The starting design was an antibody Fv with no reliably predicted position on its target, ArsD, the trans-acting repressor of the arsenical resistance operon from Lactococcus.

Target sequence: MKIELLEEDIPEFSNEMMILTQVFATFKCGEDLQMARYNFKNQPEIFQNYPQVTQMLEKKDVLPLTLVDGEITLIGDYPTVEDLTEITGLSFQNLGCEEDCQDCSCQ

Starting design: VH: EVQLVQSGAEVKKPGASVKVSCKASGYTFTDSTISWVRQAPGQRLEWMGYINAKSGNTKYNEKFTGRVTITRDTSASTAYMELSSLRSEDTAVYYCARSVYNEVVDPSLTFDYWGQGTLVTVSS VL: DIQMTQSPSSLSASVGDRVTITCRASQDIGDFLNWYQQKPGKAPKLLLYYVAYRMSGVPSRFSGSGSGTDYTLTISSLQPEDFATYFCQQGYSSPLTFGGGTKVEIK

In silico complex, binder last:
Amino acid sequence: MKIELLEEDIPEFSNEMMILTQVFATFKCGEDLQMARYNFKNQPEIFQNYPQVTQMLEKKDVLPLTLVDGEITLIGDYPTVEDLTEITGLSFQNLGCEEDCQDCSCQ
Amino acid sequence: EVQLVQSGAEVKKPGASVKVSCKASGYTFTDSTISWVRQAPGQRLEWMGYINAKSGNTKYNEKFTGRVTITRDTSASTAYMELSSLRSEDTAVYYCARSVYNEVVDPSLTFDYWGQGTLVTVSS
Amino acid sequence: DIQMTQSPSSLSASVGDRVTITCRASQDIGDFLNWYQQKPGKAPKLLLYYVAYRMSGVPSRFSGSGSGTDYTLTISSLQPEDFATYFCQQGYSSPLTFGGGTKVEIK
Repeated sequence: MKIELLEEDIPEFSNEMMILTQVFATFKCGEDLQMARYNFKNQPEIFQNYPQVTQMLEKKDVLPLTLVDGEITLIGDYPTVEDLTEITGLSFQNLGCEEDCQDCSCQ
Repeated sequence: EVQLVQSGAEVKKPGASVKVSCKASGYTFTDSTISWVRQAPGQRLEWMGYINAKSGNTKYNEKFTGRVTITRDTSASTAYMELSSLRSEDTAVYYCARSVYNEVVDPSLTFDYWGQGTLVTVSS
Repeated sequence: DIQMTQSPSSLSASVGDRVTITCRASQDIGDFLNWYQQKPGKAPKLLLYYVAYRMSGVPSRFSGSGSGTDYTLTISSLQPEDFATYFCQQGYSSPLTFGGGTKVEIK
């Protein structure tokens, strides 16, 4: 399963946003679950790989978008940890870096 | 408002120990990890270790293993760092720093609030 | 241990200047890269986390970019309050390590 978060600009800080950012970083290289996060202002060239998103960007207020295995699942809001739990079937409680973070580089 | 208030400056002789306190306020202490980071004169910041305030679990930089002990008192919302067998190169400002604890990722890898620092001087 | 190399070690600039500070990691750190500001006699202050995400109250003139081993902090128009030392920090693996700092001074 691959979850992709496409956002327009840098969001305002909150503790929930920092937690979301850490979740996406933790699962960057997961075996069964991969997460990627792309920012239109910082990485506009990557959005060219999402023609369905490019079409939607002609309309106002479509970002952020959450894609699950290439399919748009959330529009206009950031996913919560609860949303991610529902999408993945995983409990995000007690996930530590001890077992998965030692090799977070992927190629 | 989040605050980390550290104990005052200390002067120690080589071979002694020092214990620095870090009192947290403005948030739920058990929702954090507390790291200890030092800065010797003219040197870069150096991470020493952390404590998960909820569980009490610790991790230490191997450079300090055997000399550093990090503890906390949840009823006082206070973390402590004790460094033993002090040497002159341990002269530094010692900071405590918070990371937001969450049950999704442990440890936190970002230090969002810092204490004011505690100067420890080790001189003969 | 992951070594963090900052460049330059110091620079002189005027109010209104664009400033660029680089940070290079000895290995890929998976975008687990933070930036701190430290003024003389003060503790460090977190500016940016996870490469580009700004903390509360950090002005948009501070921006971050990069990936893999190479990261950049940019101040688009220096203000008087921006004269300080800036540190990068990797959060990828233990021990957590910091760059040597870049001192930004008044010209």

Structures and outcomes were all computed, by comparing predicted interfaces, and none was measured. Binder residues carry H: (heavy) or L: (light) and are numbered sequentially along each chain; target residues have no prefix. The template is the best design at each point.

With asparagine in place of L:Tyr49 and tryptophan in place of L:Tyr53, the interface was predicted to bind worse. Neither design settled onto the target, so contacts offered no explanation. The starting design remained the template.

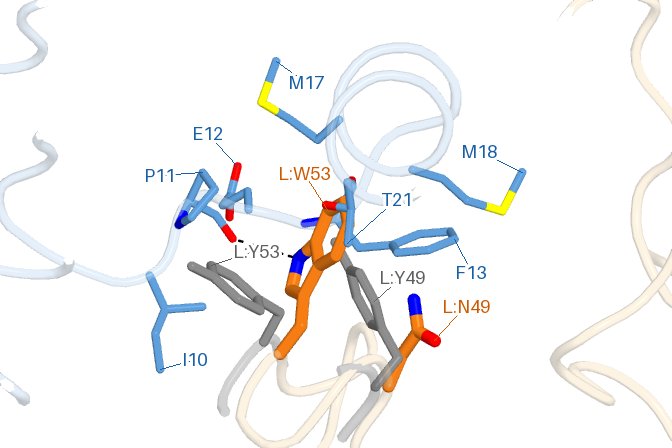
L:Asn49 and L:Trp53 near Ile10, Phe13 and Thr21, with old side chains gray, new ones orange and target residues blue. These views use one predicted model apiece and draw its polar contacts as dashes; the text follows the consensus of the predictions, so the two can differ.

The predicted effect of leucine in place of H:Val104 and proline in place of H:Asp106 was that binding got stronger. A defined pose appeared, with H:Leu104 against the helical residues Val23 and Val81 and the H:Pro106 backbone hydrogen-bonded to Gln22. Longer hydrophobic reach and a stiffer CDR-H3 may both have helped. This became the template.

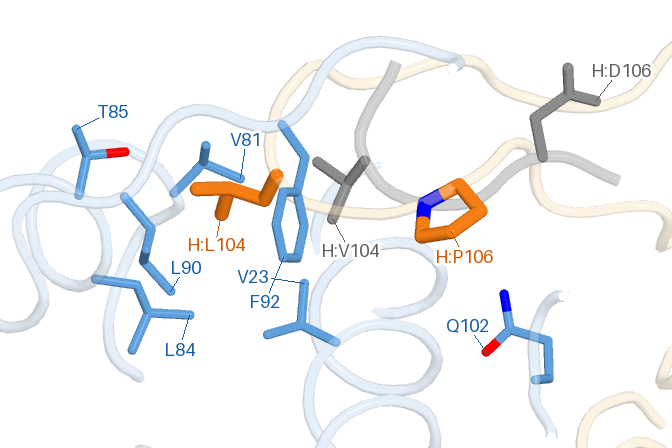
H:Leu104 and H:Pro106 with Val23, Val81 and Phe92.

Judged against the template, threonine in place of H:Asn102 and aspartate in place of H:Pro106 greatly diminished predicted binding. H:Asn102 had lain against Ile19 and, like H:Pro106, hydrogen-bonded to Gln22. With both replaced, the pose became uncertain, and neither was kept.

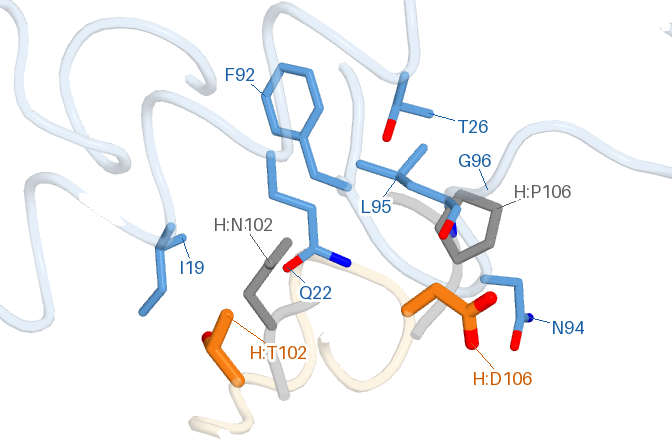
H:Thr102 and H:Asp106 with Ile19, Gln22 and Leu95.

Methionine in place of H:Ser108 and serine in place of L:Tyr53 ranked below the template in the prediction. Methionine added Met18 to an existing Gln22 contact. However, the CDR-L2 tyrosine had covered Ile10, Pro11, Thr21 and Arg37, hydrogen-bonding to the last, whereas serine only grazed Thr21. The pose shifted and H:Val105 left Gln22. Losing the ring plausibly outweighed the gains.

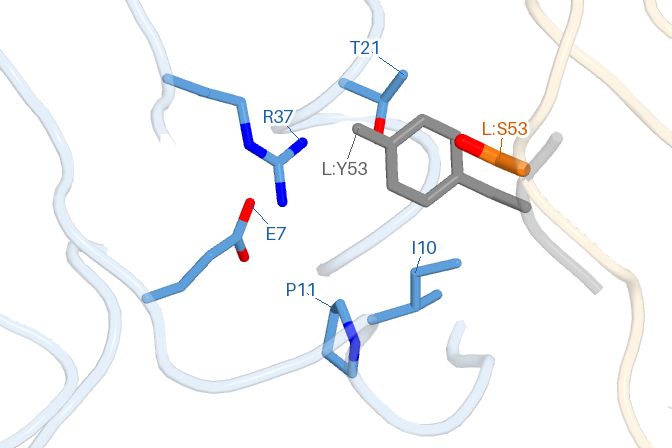
L:Ser53 with Ile10, Pro11, Thr21 and Arg37.

With glycine in place of H:Tyr101 and lysine in place of L:Tyr50, the design was expected to bind far worse. It no longer docked reliably. H:Tyr101 had only brushed Gln93, but L:Tyr50 had rested on Thr21, Gln22 and Ala25. Lysine may have suited that uncharged helix face poorly, or glycine may have loosened CDR-H3.

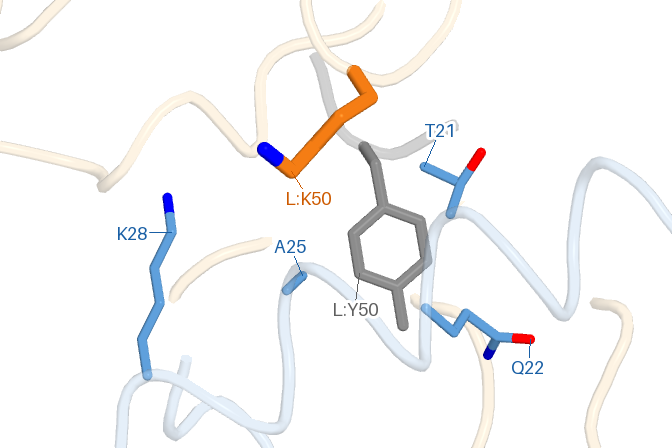
L:Lys50 with Thr21, Gln22, Ala25 and Lys28.

The effect of isoleucine in place of H:Leu104, leucine in place of L:Phe32 and arginine in place of L:Tyr53 was that predicted binding got much weaker. The original residues had touched Val23 and Val81, Ala25, and the patch around Arg37, respectively, and no dependable pose survived their replacement. Repulsion between the arginines was one possible cause.

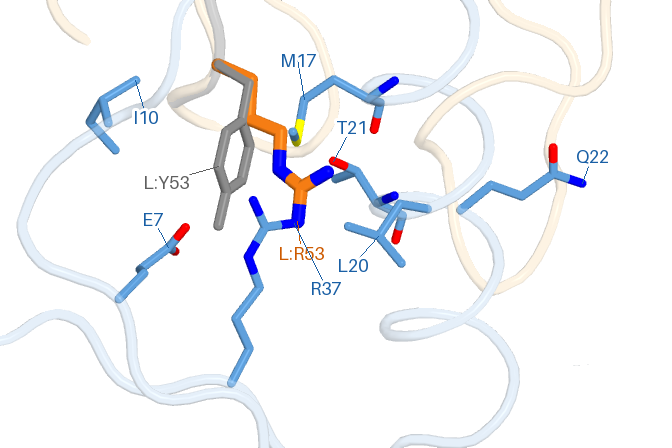
L:Arg53, laid onto the earlier design's pose, with Ile10, Thr21 and Arg37.

Threonine in place of H:Arg98, on its own, sharply diminished computed binding. The pose was lost although the arginine had scarcely reached Asn15. So slight a contact did not explain the result; an effect on the shape of CDR-H3, at whose base it sat, was possible.

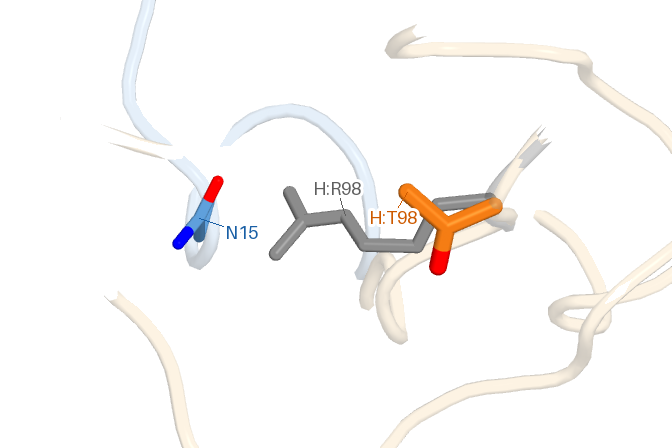
H:Thr98, laid onto the earlier design's pose, with Asn15.

The prediction placed leucine in place of H:Glu103 and leucine in place of L:Tyr92 about level with the template. H:Leu103 leaned on Gln93, which glutamate had only skimmed, while L:Leu92 gave up the tyrosine's hydrogen bonds to the backbone of Gln102 and Asp103. The pose shifted, and gain and loss may have cancelled. The template was retained.

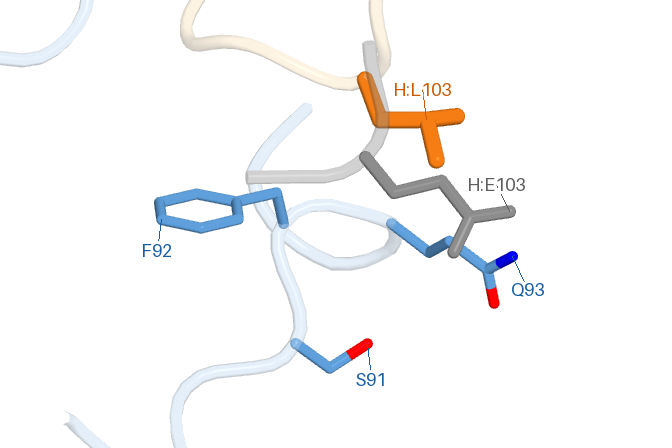
H:Leu103 with Ser91, Phe92 and Gln93.

With glycine in place of L:Tyr49 and phenylalanine in place of L:Tyr50, the modelled interface bound worse. Phenylalanine kept the tyrosine's helix contacts and added Met18 in a shifted pose. Glycine held none of the framework tyrosine's contacts with Phe13, Met18 and Thr21, making it the likelier cause.

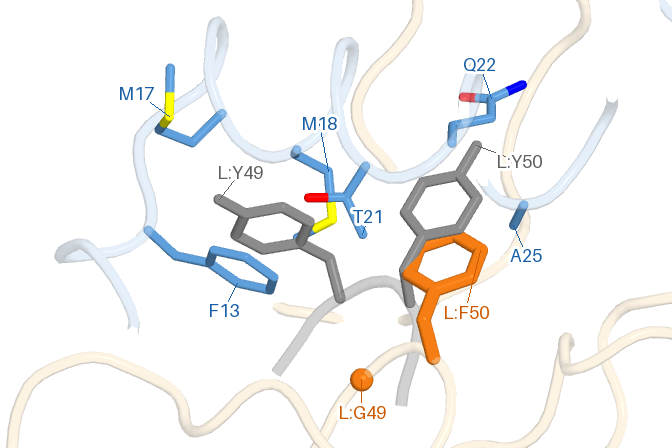
L:Gly49 and L:Phe50 with Phe13, Met18, Thr21 and Gln22.

The computed effect of glutamine in place of L:Tyr49 alone was that binding got far weaker. The Fv lost its defined position, suggesting that a flexible amide could not stand in for a ring against Phe13 and Met18. Why the glycine design had kept a pose was unclear.

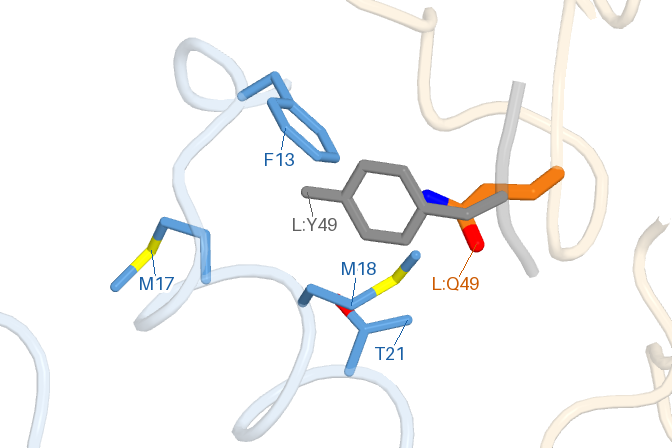
L:Gln49 with Phe13, Met18 and Thr21.

Judged against the template, proline in place of H:Val100 improved predicted binding. Valine had touched only Met18, whereas proline met Asn15, Met18 and Ile19, probably fitting the helix more closely while restraining the loop. Elsewhere, L:Tyr92 gained Cys104 and L:Tyr53 lost Ile10. The substitution was carried forward.

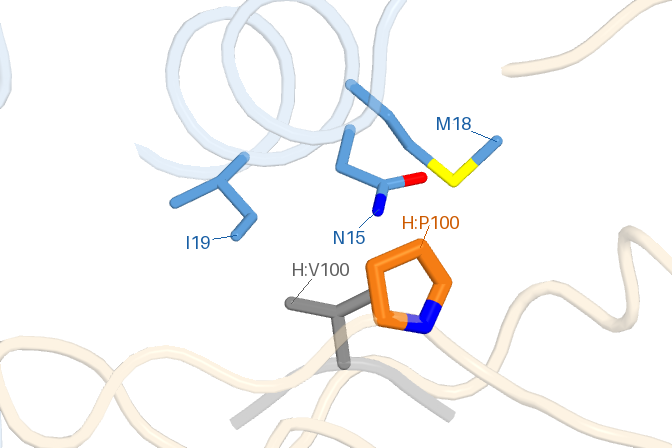
H:Pro100 with Asn15, Met18 and Ile19.

Isoleucine in place of H:Asn52 and arginine in place of L:Tyr92 were computed to rank above the template. Neither residue at H:52 made a lasting contact. In CDR-L3, arginine lay along Cys97 and Cys101, where tyrosine had met Gln102 and Cys104, and L:Asp28 gained a hydrogen bond to the Cys104 backbone. A positive side chain plausibly suited this acidic tail, though it was not tested alone. Both entered the template.

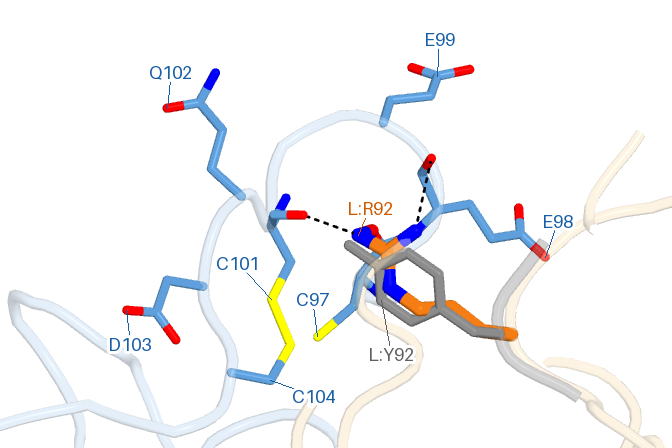
L:Arg92 with Cys97, Glu98, Cys101 and Cys104.

With leucine in place of H:Pro100 and aspartates in place of H:Tyr101 and H:Pro106, the interface was predicted to bind worse. Leucine kept only Asn15, and position 101 stayed marginal against Ile19. H:Asp106 preserved the backbone hydrogen bond to Gln22 but lost Gln93 and brought its negative charge near Glu98. Hydrogen bonds from H:Arg98 to Asn15 and H:Glu103 to Gln93 also disappeared. New contacts with Val23, Thr26 and Phe13 apparently did not compensate.

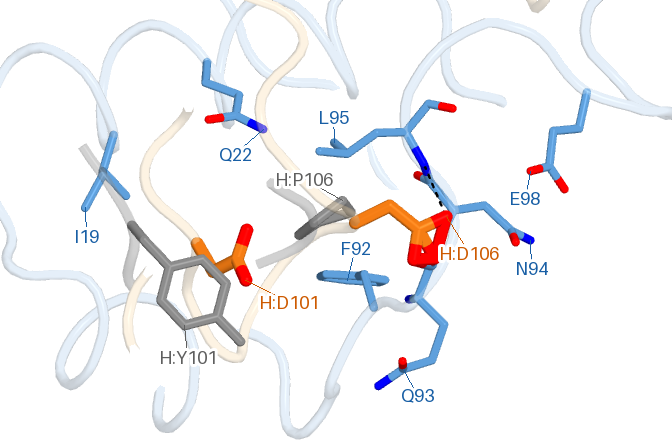
H:Asp101 and H:Asp106 with Ile19, Gln22, Gln93 and Glu98.

Glutamine in place of H:Arg98 and valine in place of L:Ala52 were expected to make binding neither stronger nor weaker. Glutamine lost the hydrogen bond to Asn15, and valine, like alanine, just reached Ile10. That bond thus seemed dispensable; unbranched at its beta carbon, glutamine may have supported the loop better than threonine had. The template did not change.

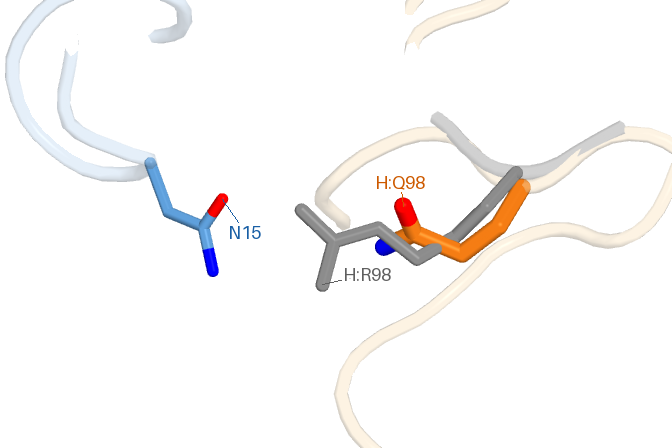
H:Gln98 with Asn15.

Histidine in place of H:Ser108, valine in place of L:Tyr49 and glutamine in place of L:Tyr53 greatly diminished expected binding. No reliable pose remained. The serine had been peripheral to Met18 and Gln22, so suspicion fell on the two rings, which had together spanned Pro11, Phe13, Met18, Thr21 and Arg37.

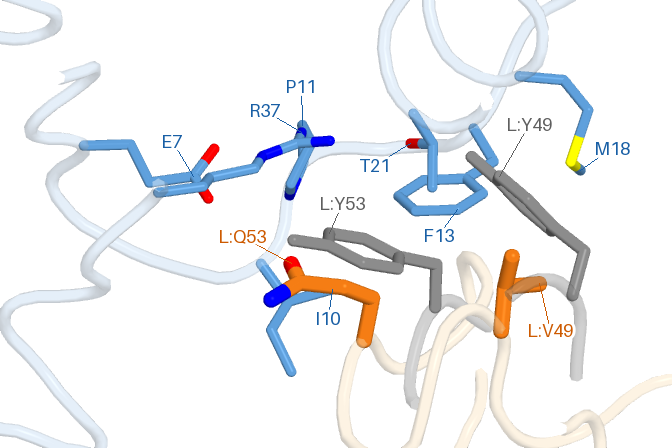
L:Val49 and L:Gln53 with Pro11, Phe13, Thr21 and Arg37.

The prediction put tyrosine in place of H:Asn102 and arginine in place of L:Tyr49 far below the template. Docking was again uncertain. Tyrosine may have crowded the asparagine's place beside Ile19, while arginine would have brought charge to the largely nonpolar patch at Phe13 and Met18.

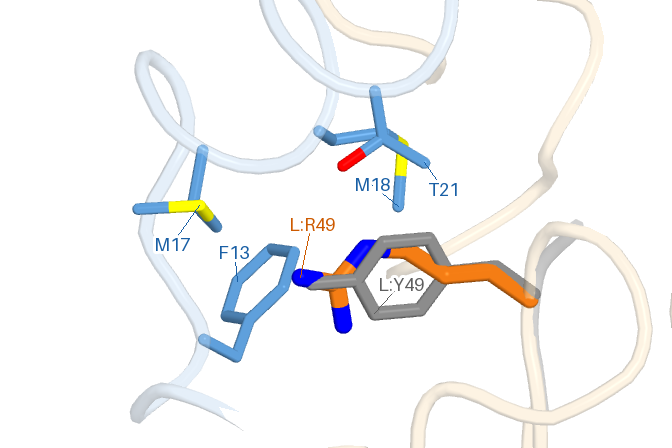
L:Arg49, laid onto the earlier design's pose, with Phe13, Met18 and Thr21.

With asparagine in place of H:Thr110, valine in place of H:Asp112 and proline in place of L:Ala52, the modelled interface bound better. Asparagine kept the Met18 contact, and proline stayed at the fringe of Ile10. Valine touched both Phe13 and Met18, where aspartate had touched only Phe13. Removing charge from that hydrophobic patch was a plausible, though unisolated, explanation. The hydrogen bonds from H:Arg98 to Asn15 and L:Asp28 to Cys104 were lost. All three substitutions were kept.

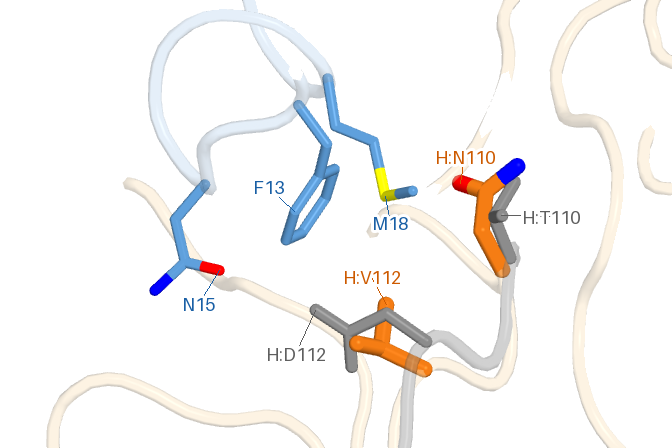
H:Asn110 and H:Val112 with Phe13, Asn15 and Met18.

That design was the best overall, with a confidently modelled interface and far better predicted binding than the start. It carried H:Ile52, H:Pro100, H:Leu104, H:Pro106, H:Asn110, H:Val112, L:Pro52 and L:Arg92.

Final design: VH: EVQLVQSGAEVKKPGASVKVSCKASGYTFTDSTISWVRQAPGQRLEWMGYIIAKSGNTKYNEKFTGRVTITRDTSASTAYMELSSLRSEDTAVYYCARSPYNELVPPSLNFVYWGQGTLVTVSS VL: DIQMTQSPSSLSASVGDRVTITCRASQDIGDFLNWYQQKPGKAPKLLLYYVPYRMSGVPSRFSGSGSGTDYTLTISSLQPEDFATYFCQQGRSSPLTFGGGTKVEIK

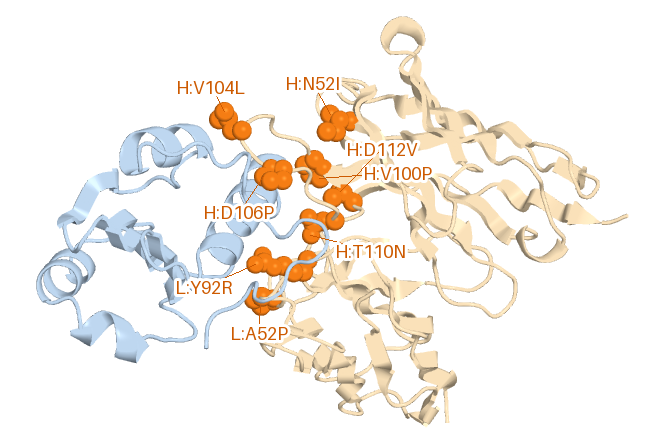
The whole final complex, target pale blue and binder pale orange, with side chains that differ from the start as orange spheres.

The predictions favored a binder that covered Phe13 and the helix from Asn15 to Thr26 with rings and nonpolar side chains. On the light chain, this meant tyrosine at L:49 against Phe13 and Met18, aromatic rings at L:50 and L:32 along the helix, and tyrosine at L:53 hydrogen-bonding to Arg37. In CDR-H3, it meant proline at H:100 and a compact asparagine at H:102 beside Ile19, leucine at H:104 reaching Val81, proline at H:106 by Gln22, and valine at H:112. Around this core, complementary charges paired H:Lys59 with Glu98 and L:Asp31 with Lys28, while L:Arg92 lay along the acidic, cysteine-rich tail.

The clearest things to avoid were glutamine at L:49 and threonine at H:98, each strongly disfavored alone. From combined substitutions, the predictions also argued against other replacements of L:Tyr49 or L:Tyr53, lysine at L:50, changes to H:Asn102, and an acidic residue at H:106 near Glu98.